Stepwise design of a nanobody against a BolA family protein

The target is a transcriptional regulator of the BolA protein family from Sphingomonas.

Target sequence: MPMEGDEIAALIRAGIPDAEVEMTDLAGDKDHWSARVTSASFAGMPRVRQHQAVYAALGGRMGGVLHALQLTTAIPK

Starting nanobody, numbered sequentially along the chain: QVQLVESGGGLVQAGGSLRLSCAASGSISSIILMGWYRQAPGKERELVAAILTSGRILYYADSVKGRFTISRDNAKNTVYLQMNSLKPEDTAVYYCAADLRSEKGLYWGQGTQVTVSS

Folding the sequences together gives this model.
Amino acid sequence: MPMEGDEIAALIRAGIPDAEVEMTDLAGDKDHWSARVTSASFAGMPRVRQHQAVYAALGGRMGGVLHALQLTTAIPK
Amino acid sequence: QVQLVESGGGLVQAGGSLRLSCAASGSISSIILMGWYRQAPGKERELVAAILTSGRILYYADSVKGRFTISRDNAKNTVYLQMNSLKPEDTAVYYCAADLRSEKGLYWGQGTQVTVSS
């Protein structure tokens, strides 16, 4: 069962409470997503750890409902 | 704007059970997710369980799987955390939180203390 973009964003924010999340449905199919996740908690982390934090928030759903996710992480200006 | 009121915390012996409640009021139609967090002394606040307003359960922490159950009563706008087989390491202040579509950041309750004695 596919997830809505705002539900995916809410799950990411549940795991990273200060995050701002922008979701884009790349194909209009609720199956291929782009996420931009901005959090102050990423400061001082290598990019791989920033991505791991987002994947951890998604609770292993990367292989299931969210099998196609393009991820960008950023730190607030 | 929502208000979240937690209840059900207390002192319990290891192996016991507690049921936490979190009642939401105010602009509740904007809520998309509610969750339970906990914070033990000297530790960071951690997500314990999360549920969508649709009733879909999105998350359990590994440390509580099989022991804790999150549920929602849509008619009362209330989320519950049934905590069974409690252990001393479950001792923490438990917070309810709500994520709203129209507002940045989470809304937090004031917390309820859960103390599990051996």
């Amino acid at each position: 069962m596919p997830m809505e973009g705002d539900e995916i964003a809410a799950l990411i924010r549940a795991g990273i409470p200060d995050a701002e999340v922008e979701m884009t449905d790349l194909a209009g199919d609720k199956d291929h997503w782009s996420a931009r996740v901005t959090s102050a908690s990423f400061a001082g982390m290598p990019r791989v750890r920033q991505h791991q934090a987002v994947y951890a928030a998604l609770g292993g759903r990367m292989g299931g409902v969210l099998h196609a996710l393009q991820l960008t992480t950023a730190i607030p200006k | 704007q929502v208000q979240l009121v937690e209840s059900g915390g207390g002192l319990v012996q290891a192996g016991g059970s507690l049921r936490l409640s979190c009642a939401a009021s105010g602009s509740i139609s904007s809520i998309i997710l509610m969750g339970w967090y906990r914070q033990a002394p000297g530790k960071e606040r951690e997500l314990v369980a999360a549920i969508l307003t649709s009733g879909r359960i999105l998350y359990y922490a590994d440390s509580v799987k099989g022991r804790f159950t999150i549920s929602r009563d849509n008619a009362k706008n209330t989320v519950y955390l049934q905590m069974n087989s409690l252990k001393p390491e479950d001792t923490a202040v438990y917070y309810c939180a709500a994520d709203l579509r129209s507002e940045k950041g989470l809304y937090w309750g004031q917390g309820t203390q859960v103390t599990v004695s051996s």

All structures here are computed, and effects on binding are inferred from the scoring of their interfaces rather than measured.

1. L58T, in CDR2, ranks higher than the starting design and becomes the incumbent. Leu58 lay against target Met3 and Leu11 and made a backbone hydrogen bond to target Arg61. The smaller threonine keeps only Leu11, but binder Leu33 and Leu52 now reach that residue too. Trimming this side chain may let its neighbors settle against the target helix.

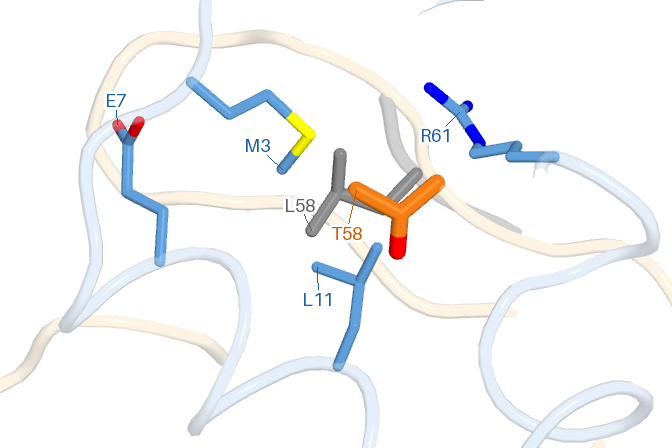
L58T beside target Met3, Glu7, Leu11 and Arg61, with the old side chain gray, the new one orange and target residues blue. In every panel, a dashed line is a polar contact in that particular model; a bond that most other predictions lack is treated as absent in the text.

2. S54R, also in CDR2, scores about level with the incumbent and is not kept. Ser54 only grazed target Glu7, whereas arginine forms a salt bridge with it and a hydrogen bond to the backbone of target Pro2. Binder Ile57 and Tyr59 gain contacts, while Thr58 loses target Leu11. These changes may offset one another.

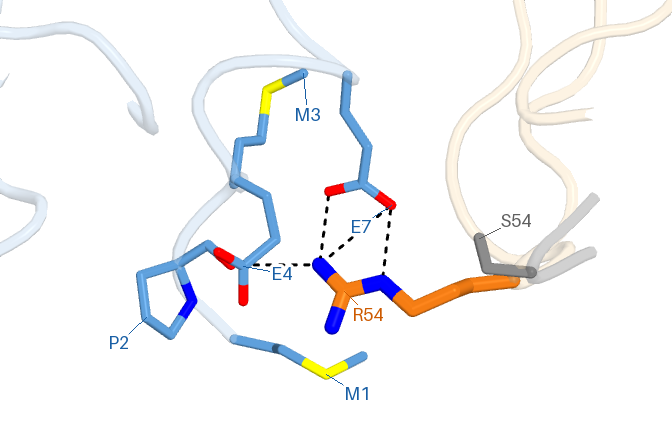
S54R with target Pro2, Glu7 and nearby residues.

3. S54G leaves predicted binding essentially unchanged, and the incumbent stays. Glycine makes no lasting contact with the target, and binder Asp99 slips away from target Ala10. The serine side chain appears to contribute little.

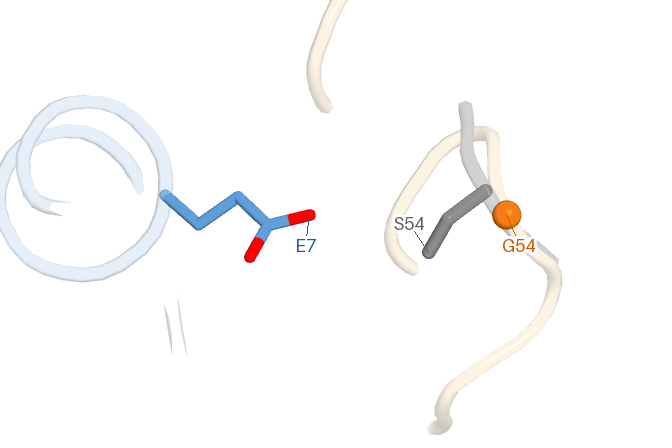
S54G near target Glu7.

4. L52D/S54R/R101D ranks far lower than the incumbent. The variant cannot be placed reliably, so its contacts are unknown. Previously, Leu52 rested against target Glu7 and Leu11, and Arg101 of CDR3 paired with target Asp6. Both new aspartates would face acidic residues, making repulsion a plausible cause, particularly since S54R alone was neutral.

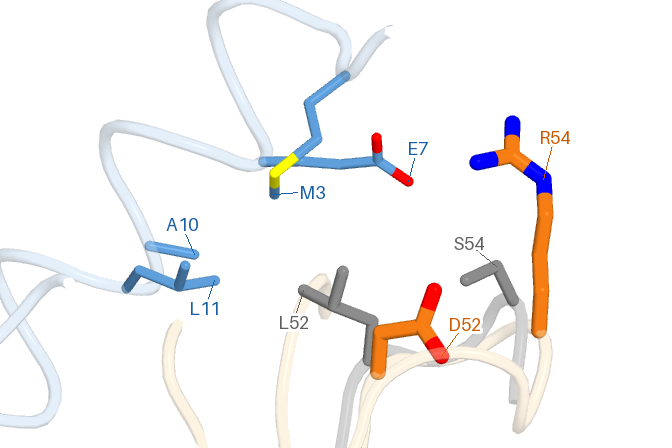
L52D and S54R, laid onto the earlier design's pose, with target Met3, Glu7, Ala10 and Leu11.

5. I32R, in CDR1, is predicted to bind much more weakly. Ile32 covered target Asp6, Glu7 and Ala10. Arginine gains a salt bridge and a backbone hydrogen bond with Asp6, but loses Glu7 and brings positive charge close to target Arg13. That repulsion, together with the loss of a compact hydrophobic group, probably outweighs the new bonds.

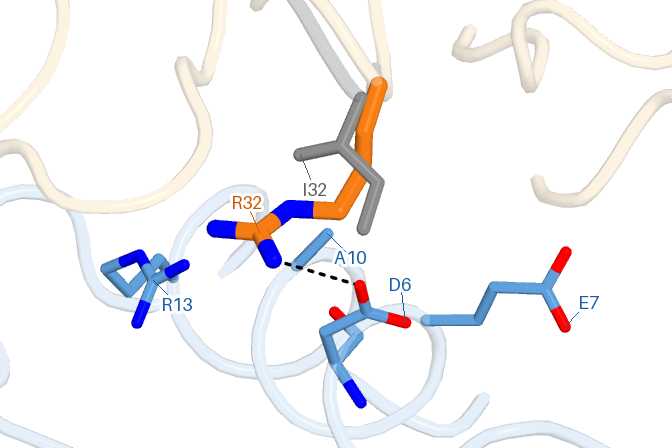
I32R among target Asp6, Glu7, Ala10 and Arg13.

6. L33F, at the next CDR1 position, is predicted to destabilize the complex greatly. Leu33 spanned target Ala10, Leu11 and Ala14. Phenylalanine touches only the alanines, and binder Leu52 also loses Leu11. The rigid ring seems to fit this patch poorly despite being hydrophobic.

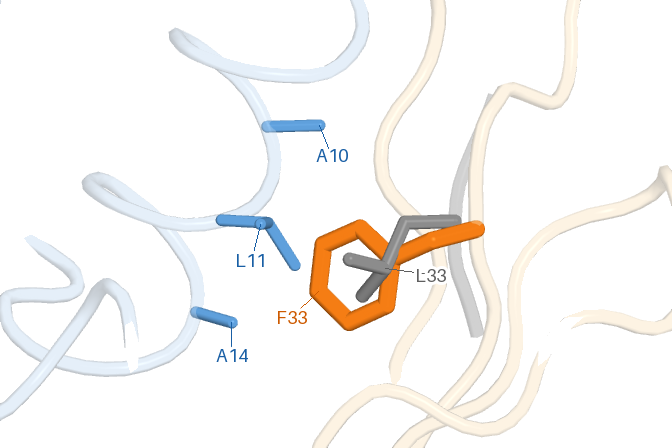
L33F facing target Ala10, Leu11 and Ala14.

7. I32K/T58W/R101H scores far below the incumbent. No dependable binding geometry emerges. Lysine puts a positive charge where arginine fared badly, tryptophan adds bulk where threonine met target Leu11, and histidine is unlikely to preserve the salt bridge to target Asp6. Their separate effects cannot be resolved.

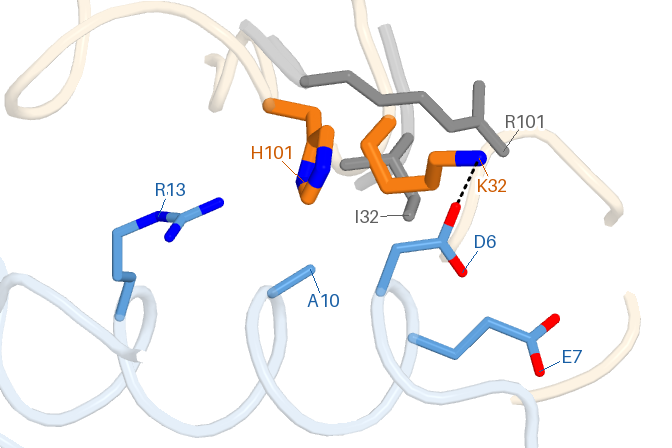
I32K and R101H with target Asp6, Glu7, Ala10 and Arg13.

8. With L33Y/T58Y/D99E, predicted binding is much weaker. The nanobody's placement is again uncertain. Glutamate retains the charge with which Asp99, in CDR3, paired with target Arg13, but lengthens the side chain. Both tyrosines replace residues touching target Leu11, so crowding is a reasonable suspicion, consistent with L33F.

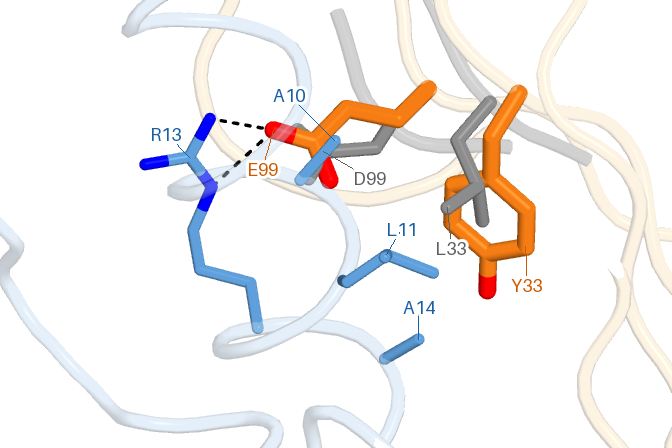
L33Y and D99E with target Ala10, Leu11, Arg13 and Ala14.

9. L52Y/T58I/D99G falls far below the incumbent in rank. The model offers no trustworthy arrangement of the two proteins. The replacements enlarge two side chains beside target Leu11 and remove the one that met target Ala10 and Arg13. Either crowding or lost contact could be responsible.

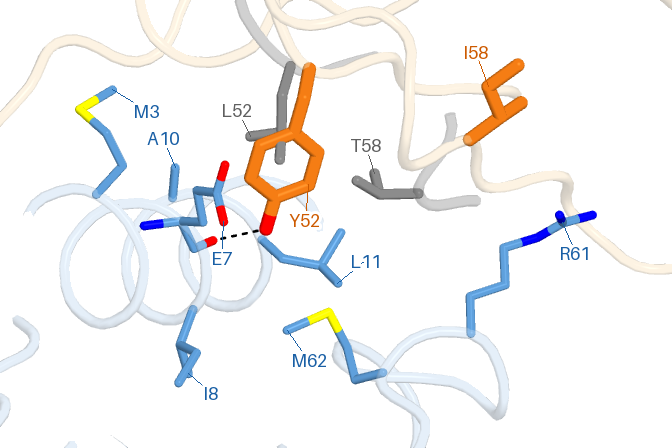
L52Y and T58I with target Glu7, Leu11, Arg61 and surrounding residues.

10. I32F/L33P/L52D is predicted to bind far more weakly. Its position on the target is unresolved. All three original side chains lay along the target helix between Asp6 and Ala14. Phenylalanine adds bulk, proline restricts the CDR1 backbone, and aspartate would bring negative charge near target Glu7, though none is tested alone.

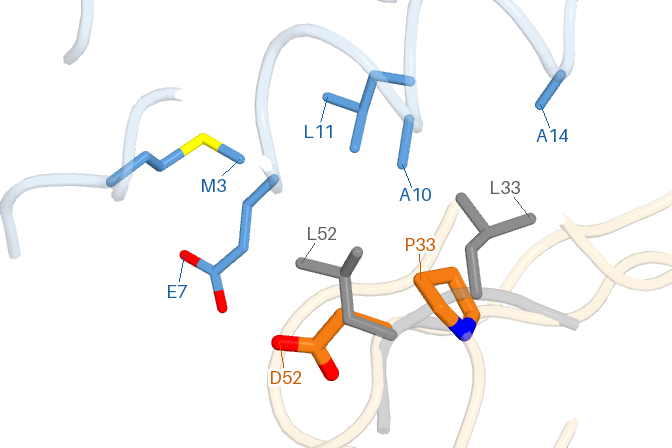
L33P and L52D, laid onto the earlier design's pose, with target Glu7, Ala10, Leu11 and Ala14.

11. L52Q/D99Y/L106Y scores well below the incumbent, a large drop. The nanobody docks differently. Gln52 hydrogen-bonds to target Glu7 but lacks leucine's contact with Leu11, and Tyr99 keeps target Ala10 while losing Arg13. CDR3 residue 106 leaves target Pro17 for Ala10 and Ala14, bonding to the Ala10 backbone. The new hydrogen bonds apparently do not compensate for the original fit.

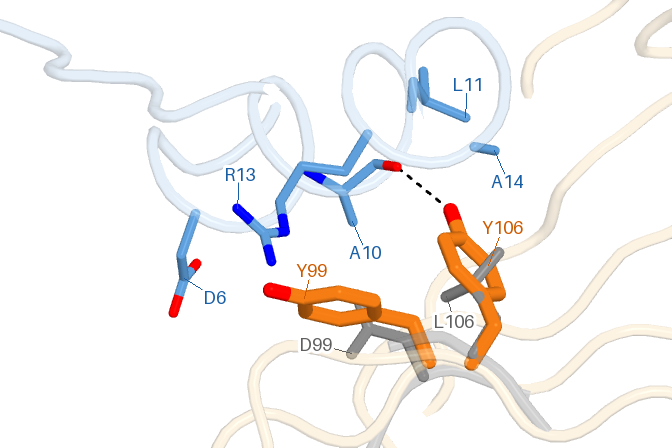
L106Y and D99Y, with the old binder laid onto the new pose, near target Ala10, Arg13 and Ala14.

12. L33M ranks lower, though by less than L33F did. Methionine retains target Ala10 and Leu11 but misses Ala14, while binder Ile32 loses Ala10 and Leu52 loses Leu11. A flexible chain may adapt better than a ring, yet leucine's branched shape seems to suit the site best. The L58T design remains the incumbent.

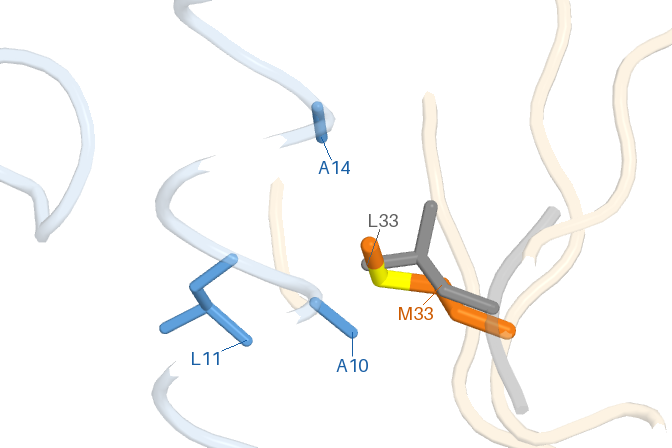
L33M facing target Ala10, Leu11 and Ala14.

13. S54T/D99I/R101Q is predicted to bind more tightly and becomes the incumbent. Thr54, like serine, only brushes target Glu7. Ile99 gives up the salt bridge to target Arg13 but lies against Ala10, Arg13 and now Ala14, while Gln101 replaces the salt bridge to target Asp6 with a hydrogen bond. Binder Leu100, Glu103 and Gly105 gain backbone hydrogen bonds to Arg13. A closer fit of CDR3 may more than repay the two lost ion pairs, although no single replacement can be credited.

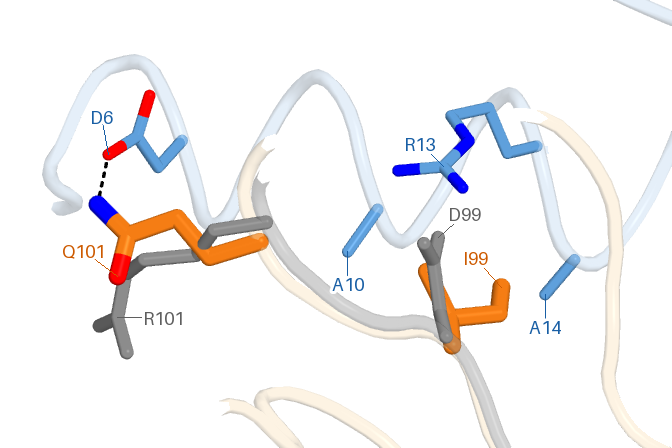
D99I and R101Q with target Asp6, Ala10, Arg13 and Ala14.

14. R56Y/L100N/L106F scores below the new incumbent and is dropped. In CDR2, Tyr56 loses arginine's faint contact with the target's N-terminus. Asn100 keeps the backbone bond to target Arg13, and Phe106 still meets target Pro17. Binder Ile57 gains target Met3 as Thr58 loses Leu11. These modest shifts do not clearly explain the decline.

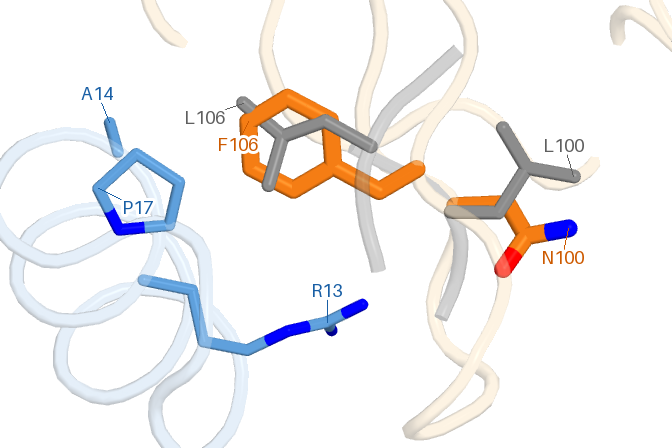
L106F and L100N with target Arg13, Ala14 and Pro17.

15. For I32R/T58V/K104N, predicted binding is far weaker. No reliable complex is obtained. Valine removes the hydroxyl of Thr58, which in the incumbent touches target Leu11 and makes a backbone bond to Arg61. Asparagine cannot maintain the salt bridge from CDR3 Lys104 to target Glu20. Since I32R was very costly alone, it may suffice to explain this result.

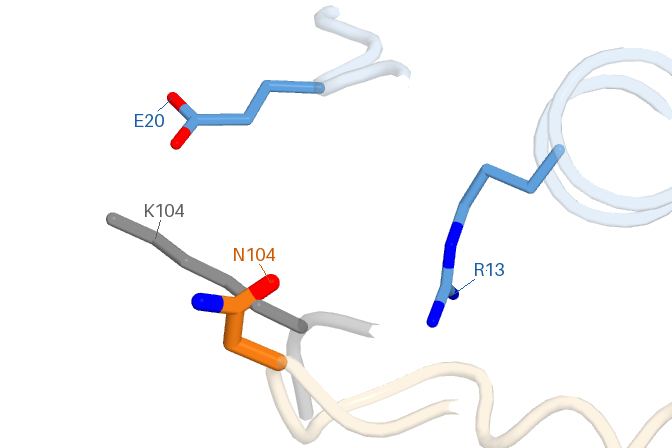
K104N, laid onto the earlier design's pose, with target Arg13 and Glu20.

16. T54R/L100V/Q101S ranks higher than the incumbent and replaces it. Arg54 forms a salt bridge with target Asp6, while Ser101 gives up glutamine's hydrogen bond to that residue and only skims Asp6 and Arg13. Val100 preserves the backbone bond to Arg13. Framework Tyr37 gains side-by-side contact with target Ala14, and binder Ile57 reaches Met3, while Thr58 loses Leu11. Arginine at 54 was neutral earlier, when it paired with Glu7, so any benefit may depend on its neighbors; the smaller residue 101 could leave Asp6 accessible.

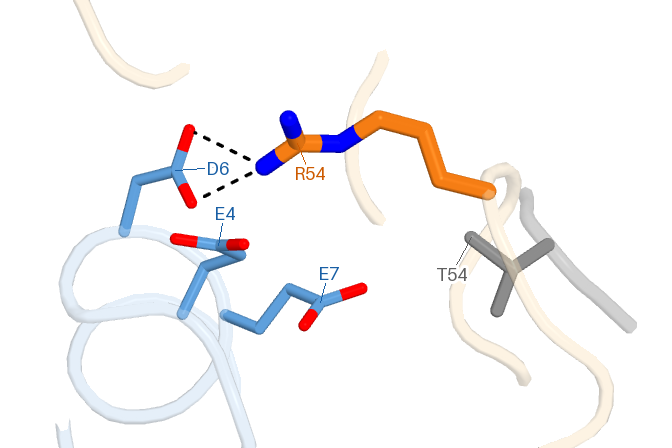
T54R near target Glu4, Asp6 and Glu7.

Variant 16 is the best design overall. It carries S54R/L58T/D99I/L100V/R101S relative to the start and ranks far higher, although its predicted interface is only moderately confident.

Final sequence: QVQLVESGGGLVQAGGSLRLSCAASGSISSIILMGWYRQAPGKERELVAAILTRGRITYYADSVKGRFTISRDNAKNTVYLQMNSLKPEDTAVYYCAAIVSSEKGLYWGQGTQVTVSS

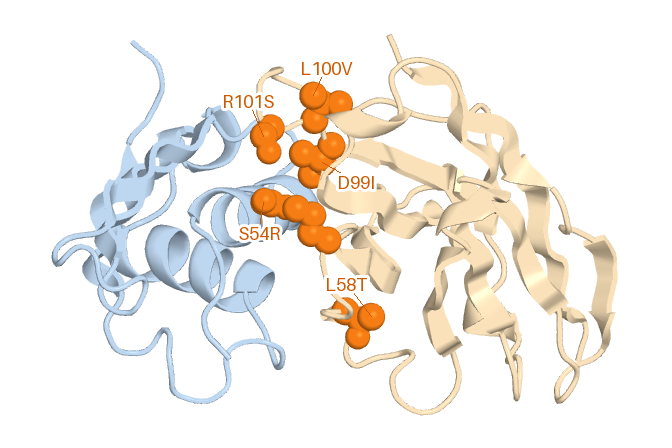
The whole final complex, with the target pale blue, the binder pale orange and side chains that differ from the start as orange spheres.

The predictions favor compact aliphatic side chains along the target helix from Asp6 to Ala14. Binder Ile32, Leu33, Leu52 and Ile99 cover this surface, supported at Ala14 by framework Tyr37 and Leu47. Ile57 meets target Met3, and Leu106 meets target Pro17. At binder position 58, the small threonine is preferred to leucine, even though it makes no steady contact in the final model.

Around this center, the favored design holds target Arg13 with backbone hydrogen bonds from CDR3 residues 100, 103 and 105, without an acid at 99. Binder Arg54 and Lys104 pair with target Asp6 and Glu20, and a small polar residue suffices at 101.

The clearest things to avoid are arginine at binder position 32 and phenylalanine or methionine at 33. Acids facing target Asp6 or Glu7, and aromatic rings at 52, 58, 99 or 106, also appear unfavorable, but that evidence comes only from combined replacements.